Nanobody recognition of a bacterial SH3 domain-containing protein

The site on this bacterial SH3 domain-containing protein posed a mixed chemical problem. Aromatic side chains, including several tryptophans, offered broad nonpolar faces, while glutamates and arginines brought charges that are costly to take out of water. A binder had to cover the former while accommodating the latter.

Target sequence: MKFIAIRQHRSEFPNPITFQKGTYLNIGEKYLGENNWDHWFFCTVEGQSGGWVPEQIIDRVDENSGYALENYTAKELEVNAGDELKVDQSLNGWMWCTRIQDGESGWVPENLLVQKLK

Starting nanobody sequence: QVQLVETGGGLVQPGGSLRLSCTASGFSIKHYGMNWVRQAPGKGLEWLSGISGDGGTTYYADSVKGRFTISRDNAKNTLYLQMNSLQPDDTAVYFCAKKQYPGSITYGEIEDLGYWGQGTQVTVSS

Computed backbone of the complex, before any changes:
């Protein structure tokens, strides 16, 4: 399904948390949000500084530990207005996109995307 | 109880400067993208600036770029907005807010913000 970015997006995270299914996760604090925006936990994995992980991919074992249910990266795709994107999935307000021009992939905020109708 | 409180507003002459503060209680701001927004009389909300949780990335609306500087002191749990070269059309109530979900700040996006303070009035008048 094709979308167009309506504004630019830039990533704050040069080293986004990245792991494979089955990876052990140290689970920290829950993200403080209003309404239904609090489905994230700050996690660390061996060799990385950590990052926010969607609750949906955590198989929690106890208060501070669990395992990854899926491969995951917090990598964000940097886009300019007018970039054409293929959207593969959405999760907690983000869409996993692939830029058609160069095939680069990453998360893009869904509010920046409009569906391209043909 | 989670709260953001803005201070530092007031009356200033055109060309003047003010520094706004936003102090958080009930949570630590250190992992959250923080933002400044204003509402001029009779107008909607205007996103002004954002700063990443670690302070390494800052964002500015074109209307304030070069005049305003966002900063944070995570040890004091406080966000700042230094405003220089103020003009009458900068007159507004100024609010701070935090991002509602993780990820990089979305430039110009207000719908992703929450925990609004009560605001602080800035009036630029000769």
């Amino acid at each position: 399904m094709k979308f167009i970015a309506i504004r630019q997006h830039r990533s704050e995270f040069p080293n986004p948390i990245t792991f494979q299914k089955g990876t052990y996760l140290n689970i920290g604090e829950k993200y403080l949000g209003e309404n239904n925006w609090d489905h994230w936990f700050f996690c660390t994995v061996e060799g990385q500084s950590g990052g926010w992980v969607p609750e949906q991919i955590i198989d929690r074992v106890d208060e501070n530990s669990g395992y990854a249910l899926e491969n995951y990266t917090a990598k964000e795709l940097e886009v300019n207005a007018g970039d054409e994107l293929k959207v593969d999935q959405s999760l907690n307000g983000w869409m996993w996109c692939t830029r058609i021009q160069d095939g680069e992939s990453g998360w893009v905020p869904e509010n920046l995307l409009v569906q391209k109708l043909k | 109880q989670v709260q953001l409180v803005e201070t530092g507003g007031g009356l200033v002459q055109p060309g003047g400067s003010l520094r706004l503060s936003c102090t958080a209680s009930g949570f630590s701001i250190k992992h959250y993208g923080m933002n400044w927004v204003r509402q001029a009389p009779g107008k909607g909300l205007e996103w002004l600036s954002g700063i990443s949780g670690d302070g390494g990335t800052t964002y500015y609306a074109d209307s304030v770029k070069g005049r305003f500087t966002i900063s944070r002191d995570n040890a004091k749990n406080t966000l700042y907005l230094q405003m220089n070269s103020l003009q009458p059309d900068d007159t507004a109530v100024y609010f701070c807010a935090k991002k509602q979900y993780p990820g990089s700040i979305t430039y110009g996006e207000i719908e992703d913000l929450g925990y609004w303070g009560q605001g602080t009035q800035v009036t630029v008048s000769s």

All structures and effects on binding described here were computed, and are best read as plausible estimates rather than measurements. Each mutant was made from the best design so far and compared with it.

1. K99V and P102W changed the binder's CDR3 loop. K99 had made a backbone hydrogen bond to target Y31, while P102 lay against target Y31, W40 and W52 and bonded through its backbone to W94. On this prediction, the pair would weaken binding, and it was dropped. The new tryptophan reached more of the target, but the bond to W94 disappeared and binder S104 lost contacts. The larger ring may have displaced the loop.

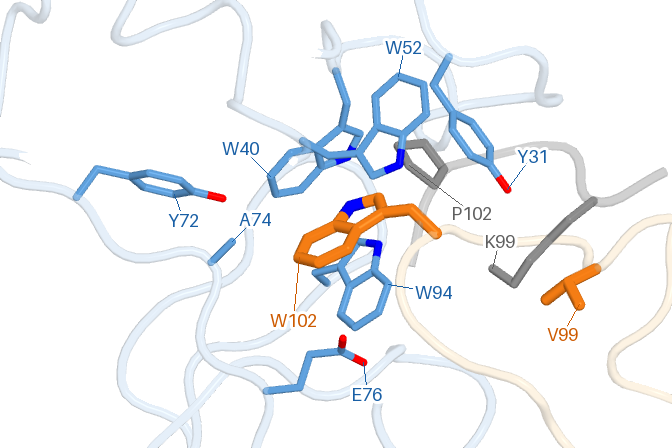
P102W and K99V near target Y31, W40, W52 and W94, with old side chains in gray, new ones in orange and target residues in blue. Dashes in these pictures mark polar contacts in a single prediction; the text goes by what most predictions agree on, which may be fewer bonds.

2. K99L was combined with S104N. Besides the bond from binder K99 to target Y31, this involved a serine that touched target S11 and hydrogen-bonded to E76 and the backbone of E12. The predicted effect was reduced binding, so the starting design stood. Leucine kept the backbone bond, but asparagine only rested against target F13. Loss of the serine's polar network was the likeliest cause.

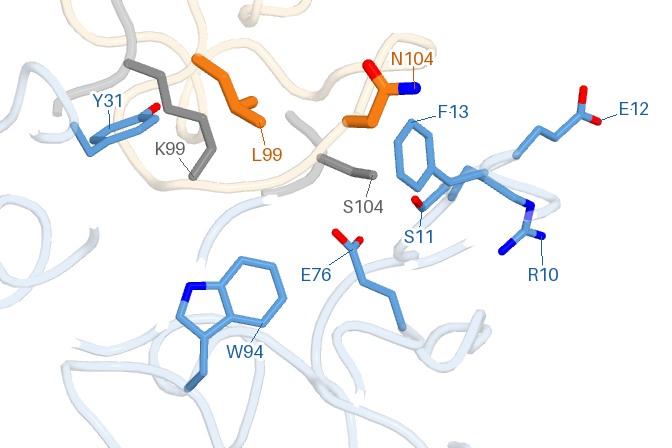
S104N and K99L with target S11, E12, F13, Y31 and E76.

3. K99T and E109V replaced the lysine whose backbone bonded to target Y31 and a glutamate that formed a salt bridge with target R7. Following these changes, the nanobody was predicted to bind more strongly, and both were carried forward. Threonine added a side-chain hydrogen bond to target Y31, and valine lay against R7. Binder T106 and Y107 gained hydrogen bonds to target R7 and E12, respectively. These gains plausibly outweighed the lost salt bridge, though neither change could be credited alone.

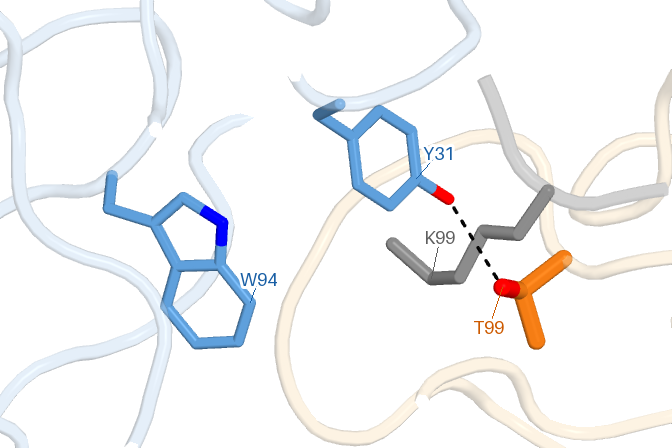
K99T beside target Y31 and W94.

4. P102Y and Y115H altered the proline nestled among the target's aromatic rings and a tyrosine touching target L32. In the model, the pair seemed strongly unfavorable to binding and was not kept. Histidine preserved the L32 contact. The new tyrosine bonded to target E76 but left W37 and W40, and both its backbone bond to W94 and binder T99's bonds to target Y31 were missing. A large ring again appeared to fit poorly.

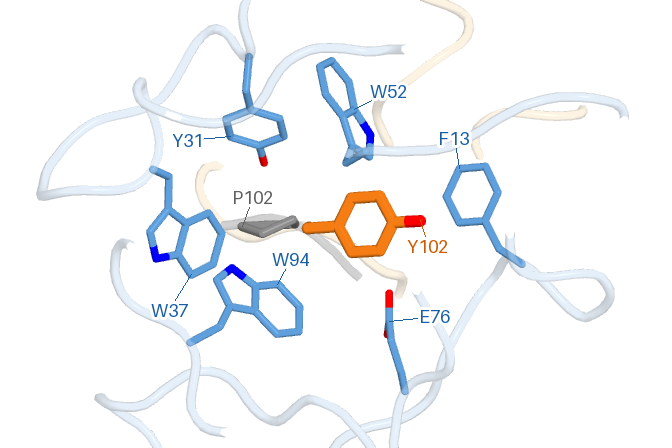
P102Y among target F13, Y31, W52, E76 and W94, with the old binder laid onto the new pose.

5. H31N and S52K changed a CDR1 histidine lying against target F42 and W52 and a CDR2 serine that grazed target E12. The computed verdict was much worse binding, and the mutant was set aside. Lysine bonded to the backbone of target E12, but asparagine kept only F42, and binder T106 no longer leaned on target R7. Losing the ring contact with target W52 may have contributed.

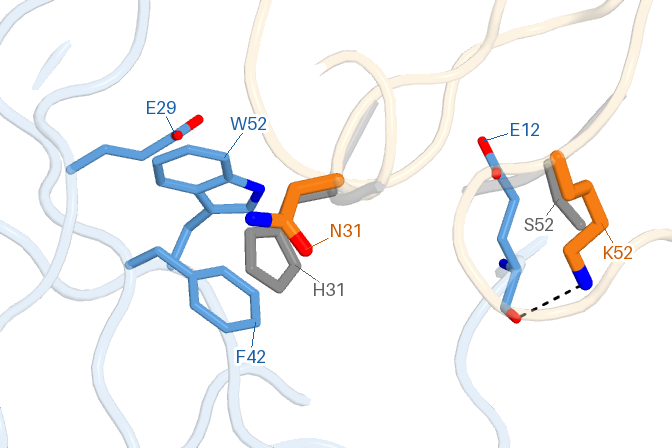
H31N and S52K with target E12, F42 and W52.

6. P102N and S104K replaced both the proline in the target's aromatic cluster and the serine bonded to target E12 and E76. The prediction made binding far weaker, and neither change was retained. The complex could not be modelled reliably, so no new contacts could be assigned. Removing two small, well-connected residues probably left CDR3 unable to seat itself.

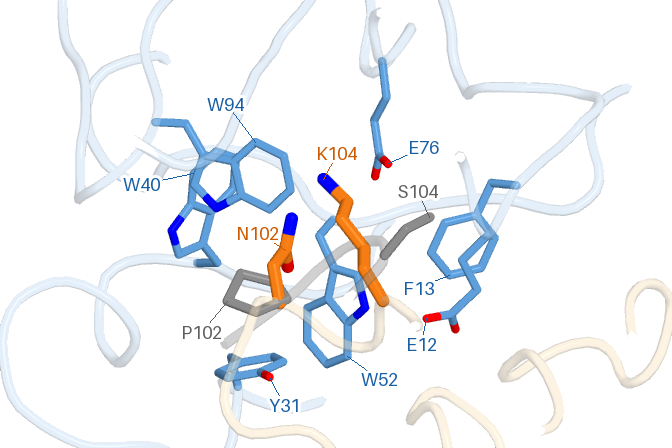
S104K and P102N near target E12, Y31, W52, E76 and W94.

7. Y59K and Y107L removed two tyrosines near target E12, the first only brushing it and the second hydrogen-bonded to it. The calculation pointed to reduced binding, and the pair was discarded. Lysine formed a salt bridge with target E12 and bonded to the backbone of R10, but leucine found no lasting partner. Binder T99 and T106 also lost hydrogen bonds. The new charge pair apparently did not repay these losses.

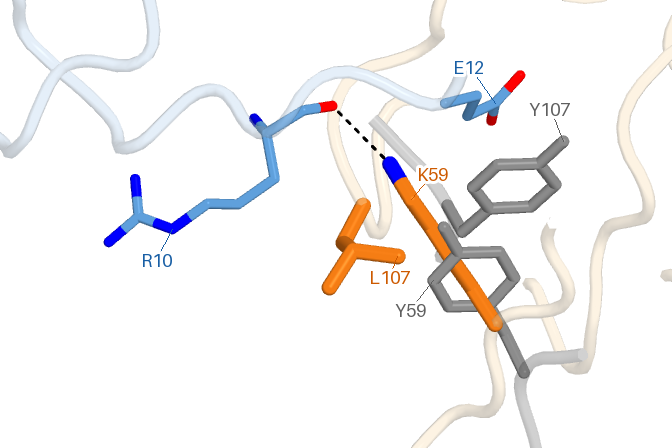
Y59K and Y107L beside target R10 and E12.

8. Y101I and T106I changed a tyrosine resting on target W37, W94 and P109 and the threonine bonded to target R7. With these changes, the nanobody was expected to bind much more weakly, so neither was adopted. Binder I101 kept the tyrosine's partners, while I106 shifted to target P109 and L112. The side-chain hydrogen bonds from binder positions 99, 106 and 107 all vanished, suggesting that nonpolar contact was a poor substitute for them.

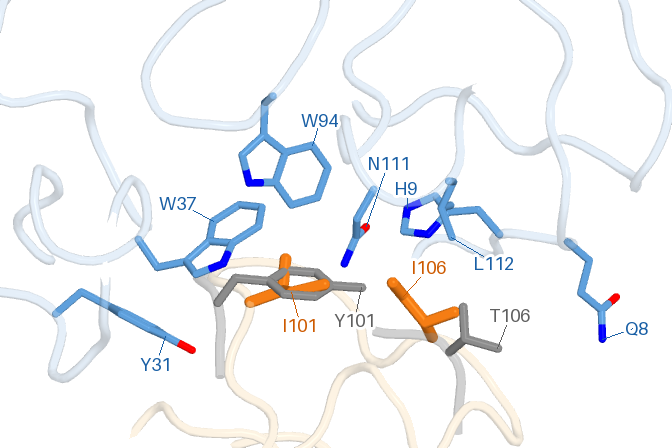
Y101I and T106I with target Y31, W37, W94 and L112.

9. S104K and Y107K put lysines in place of the serine bonded to target E12 and E76 and the tyrosine bonded to E12. Placed in the best design so far, they appeared highly unfavorable to predicted binding and were rejected. No dependable arrangement of the complex emerged. Although lysine complements glutamate in charge, its length may have been unsuited to the close hydrogen bonding that serine achieved.

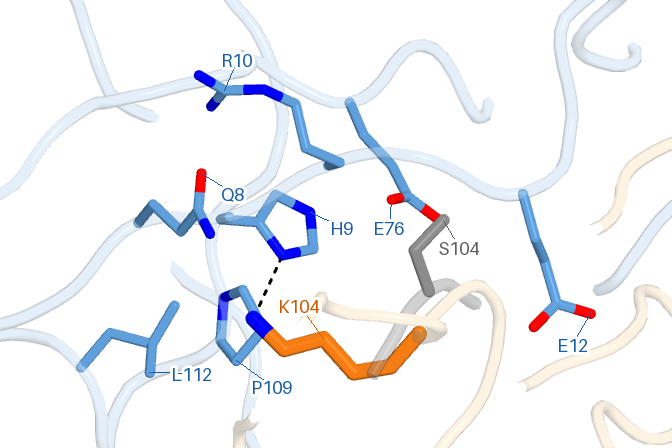
S104K near target R10, E12 and E76.

10. S28Y and Y101D changed a CDR1 serine at the fringe of target E29 and the tyrosine against target W37, W94 and P109. In short, much worse binding was predicted, and the mutant was abandoned. Its position on the target was too uncertain to interpret. Burying a carboxylate against tryptophans would probably be costly, although an effect of S28Y could not be excluded.

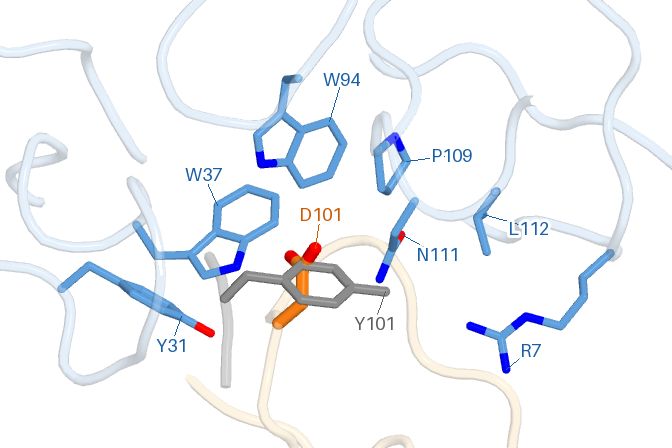
Y101D among target Y31, W37, W94 and P109.

11. D112Y and Y115V replaced an aspartate, which formed a salt bridge with target R7 and a hydrogen bond with N111, and the tyrosine on target L32. As modelled, they would make binding far weaker, and they were not kept. The nanobody found no convincing placement. Losing a charge pair together with an aromatic contact was a possible explanation.

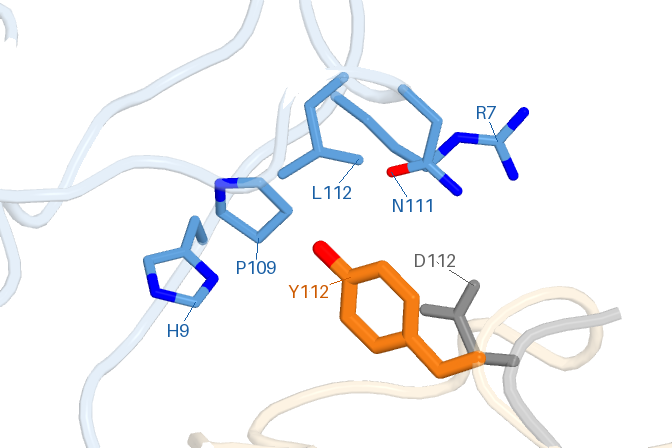
D112Y near target R7, N111 and L112.

12. Y32F was paired with S52R. The CDR1 tyrosine had touched target Y31, L32 and W52 and hydrogen-bonded to E29 and the L32 backbone, while the serine scarcely reached target E12. The prediction was greatly reduced binding, and both were dropped. Arginine gained a salt bridge with target E12, but phenylalanine retained only Y31. The missing hydroxyl probably mattered, though binder T106 also lost its packing against target R7, as in the S52K mutant.

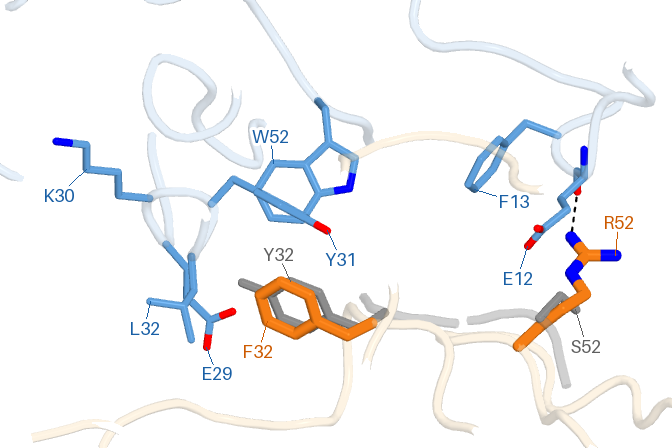
Y32F and S52R with target E12, E29, Y31, L32 and W52.

13. F27Y and Y32F added a hydroxyl to a CDR1 ring touching target L32 and removed the one bonded to target E29 and the L32 backbone. After this exchange, the nanobody was computed to bind far more weakly, and the best design so far stood. There was no trustworthy structure to inspect. The result again cast suspicion on Y32F, although that change was never tested alone.

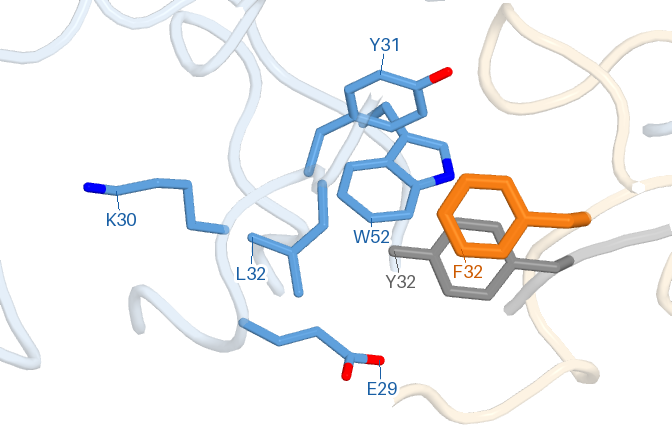
Y32F beside target E29, Y31, L32 and W52.

14. K98I and D112Y replaced a lysine that lay along target L32 and bonded to its backbone, and the aspartate paired with target R7 and N111. The combination seemed unfavorable to binding in the model and was left behind. Isoleucine still touched target L32 and tyrosine touched N111, but their polar bonds were gone, and binder T106 and V109 lost interactions with target R7. Packing alone apparently could not replace those bonds.

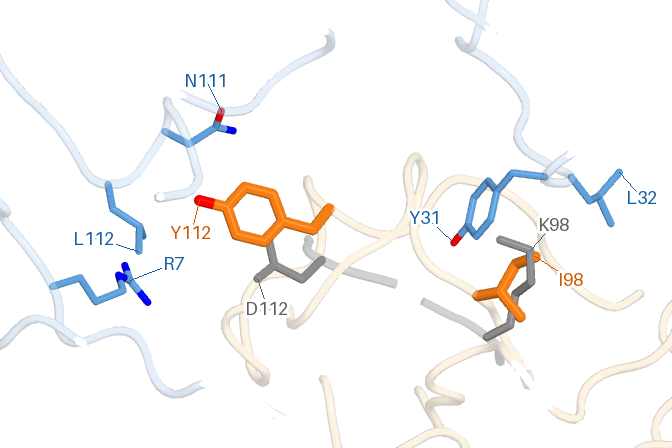
D112Y and K98I with target R7, L32 and N111.

15. Y32S and T99I changed the tyrosine spanning target E29, Y31, L32 and W52 and the threonine bonded to target Y31. The expected result was worse binding, so neither was retained. Serine hardly reached target Y31, and isoleucine kept only the backbone bond to it. Binder T106 also let go of target R7. Reach at binder position 32 and a hydroxyl at 99 may both have mattered.

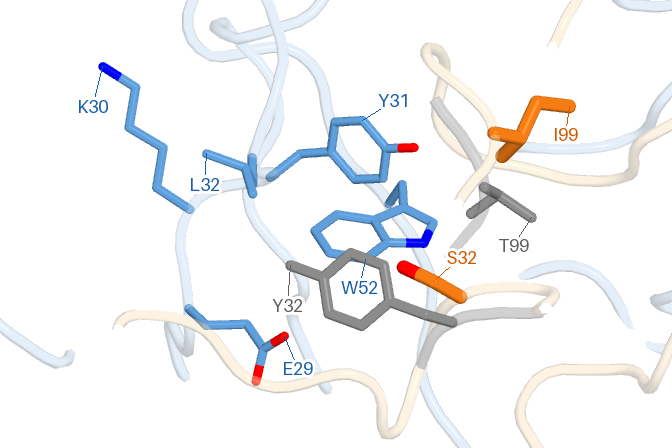
Y32S and T99I near target E29, Y31, L32 and W52.

16. Y32H and Q100R altered the same tyrosine and a glutamine that lightly touched target Y31 and W37. On this prediction, they would strengthen binding, and both were carried forward. Histidine kept the contacts with target Y31 and W52 and the bond to the L32 backbone, though not the bond to E29. Arginine remained peripheral. The contacts did not explain the gain, although longer-range attraction between arginine and the target's glutamates was one possibility.

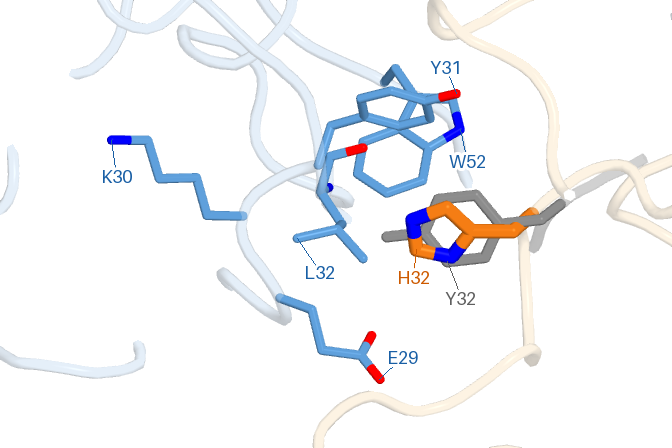
Y32H beside target E29, Y31, L32 and W52.

17. G103L and Y107R replaced a glycine that skimmed target E12, F13, W52, E76 and W94, and the tyrosine bonded to E12. The calculation indicated sharply reduced binding, and the pair was rejected. Leucine pressed against target E76 and W94, while arginine made no stable contact. Binder P102 lost its bond to target W94, and binder D112 its bond to N111. The added side chain may have crowded the loop, compounding the loss of the tyrosine.

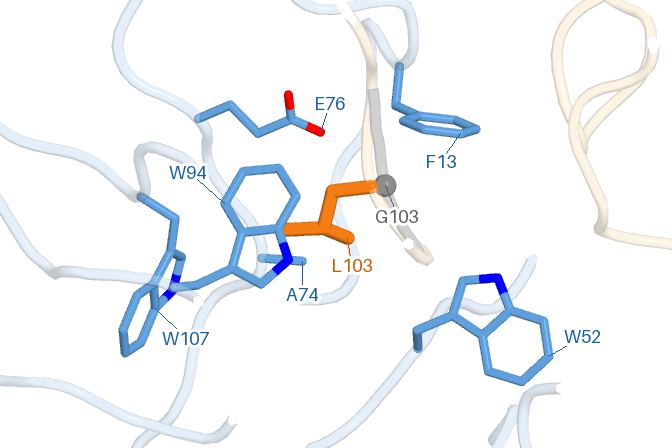
G103L among target F13, W52, E76 and W94.

The best design overall was mutant 16, which carried Y32H, K99T, Q100R and E109V and was predicted to bind far better than the starting nanobody.

Final sequence: QVQLVETGGGLVQPGGSLRLSCTASGFSIKHHGMNWVRQAPGKGLEWLSGISGDGGTTYYADSVKGRFTISRDNAKNTLYLQMNSLQPDDTAVYFCAKTRYPGSITYGVIEDLGYWGQGTQVTVSS

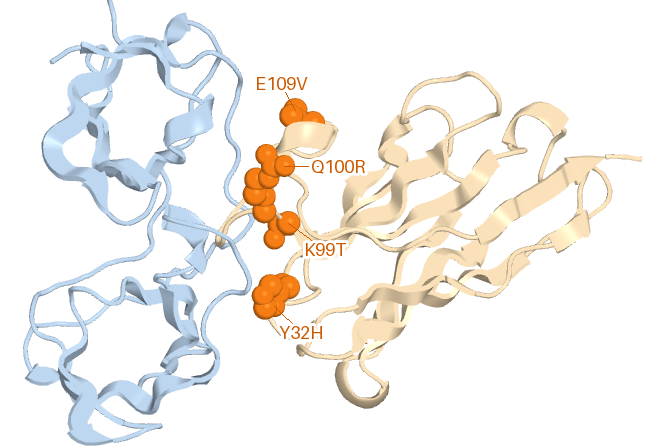
The final complex, with the target in pale blue, the binder in pale orange and the side chains that differ from the start as orange spheres.

The predictions favored a binder whose CDR3 fitted closely against the target's aromatic cluster, with tyrosine at 101, a compact proline at 102 and glycine at 103. Around this core they favored well-placed polar groups: binder T99 for target Y31, binder S104 for target E12 and E76, binder Y107 for target E12, and binder T106 and D112 for target R7. The backbone of target L32 was best served by binder K98 and by a ring at position 32 able to hydrogen-bond, either histidine or tyrosine. Binder F27 and Y115 covered that leucine's side chain, while binder H31 met target F42 and W52.

Because changes came in pairs, these individual preferences remained inferences. The predictions disfavored mutants with bulky side chains at binder positions 102 to 104, a negative charge at 101, or nonpolar replacements for the hydrogen-bonding residues at 32, 98, 99, 106 and 107. They also disfavored every mutant that placed lysine or arginine near target E12, even when a salt bridge formed.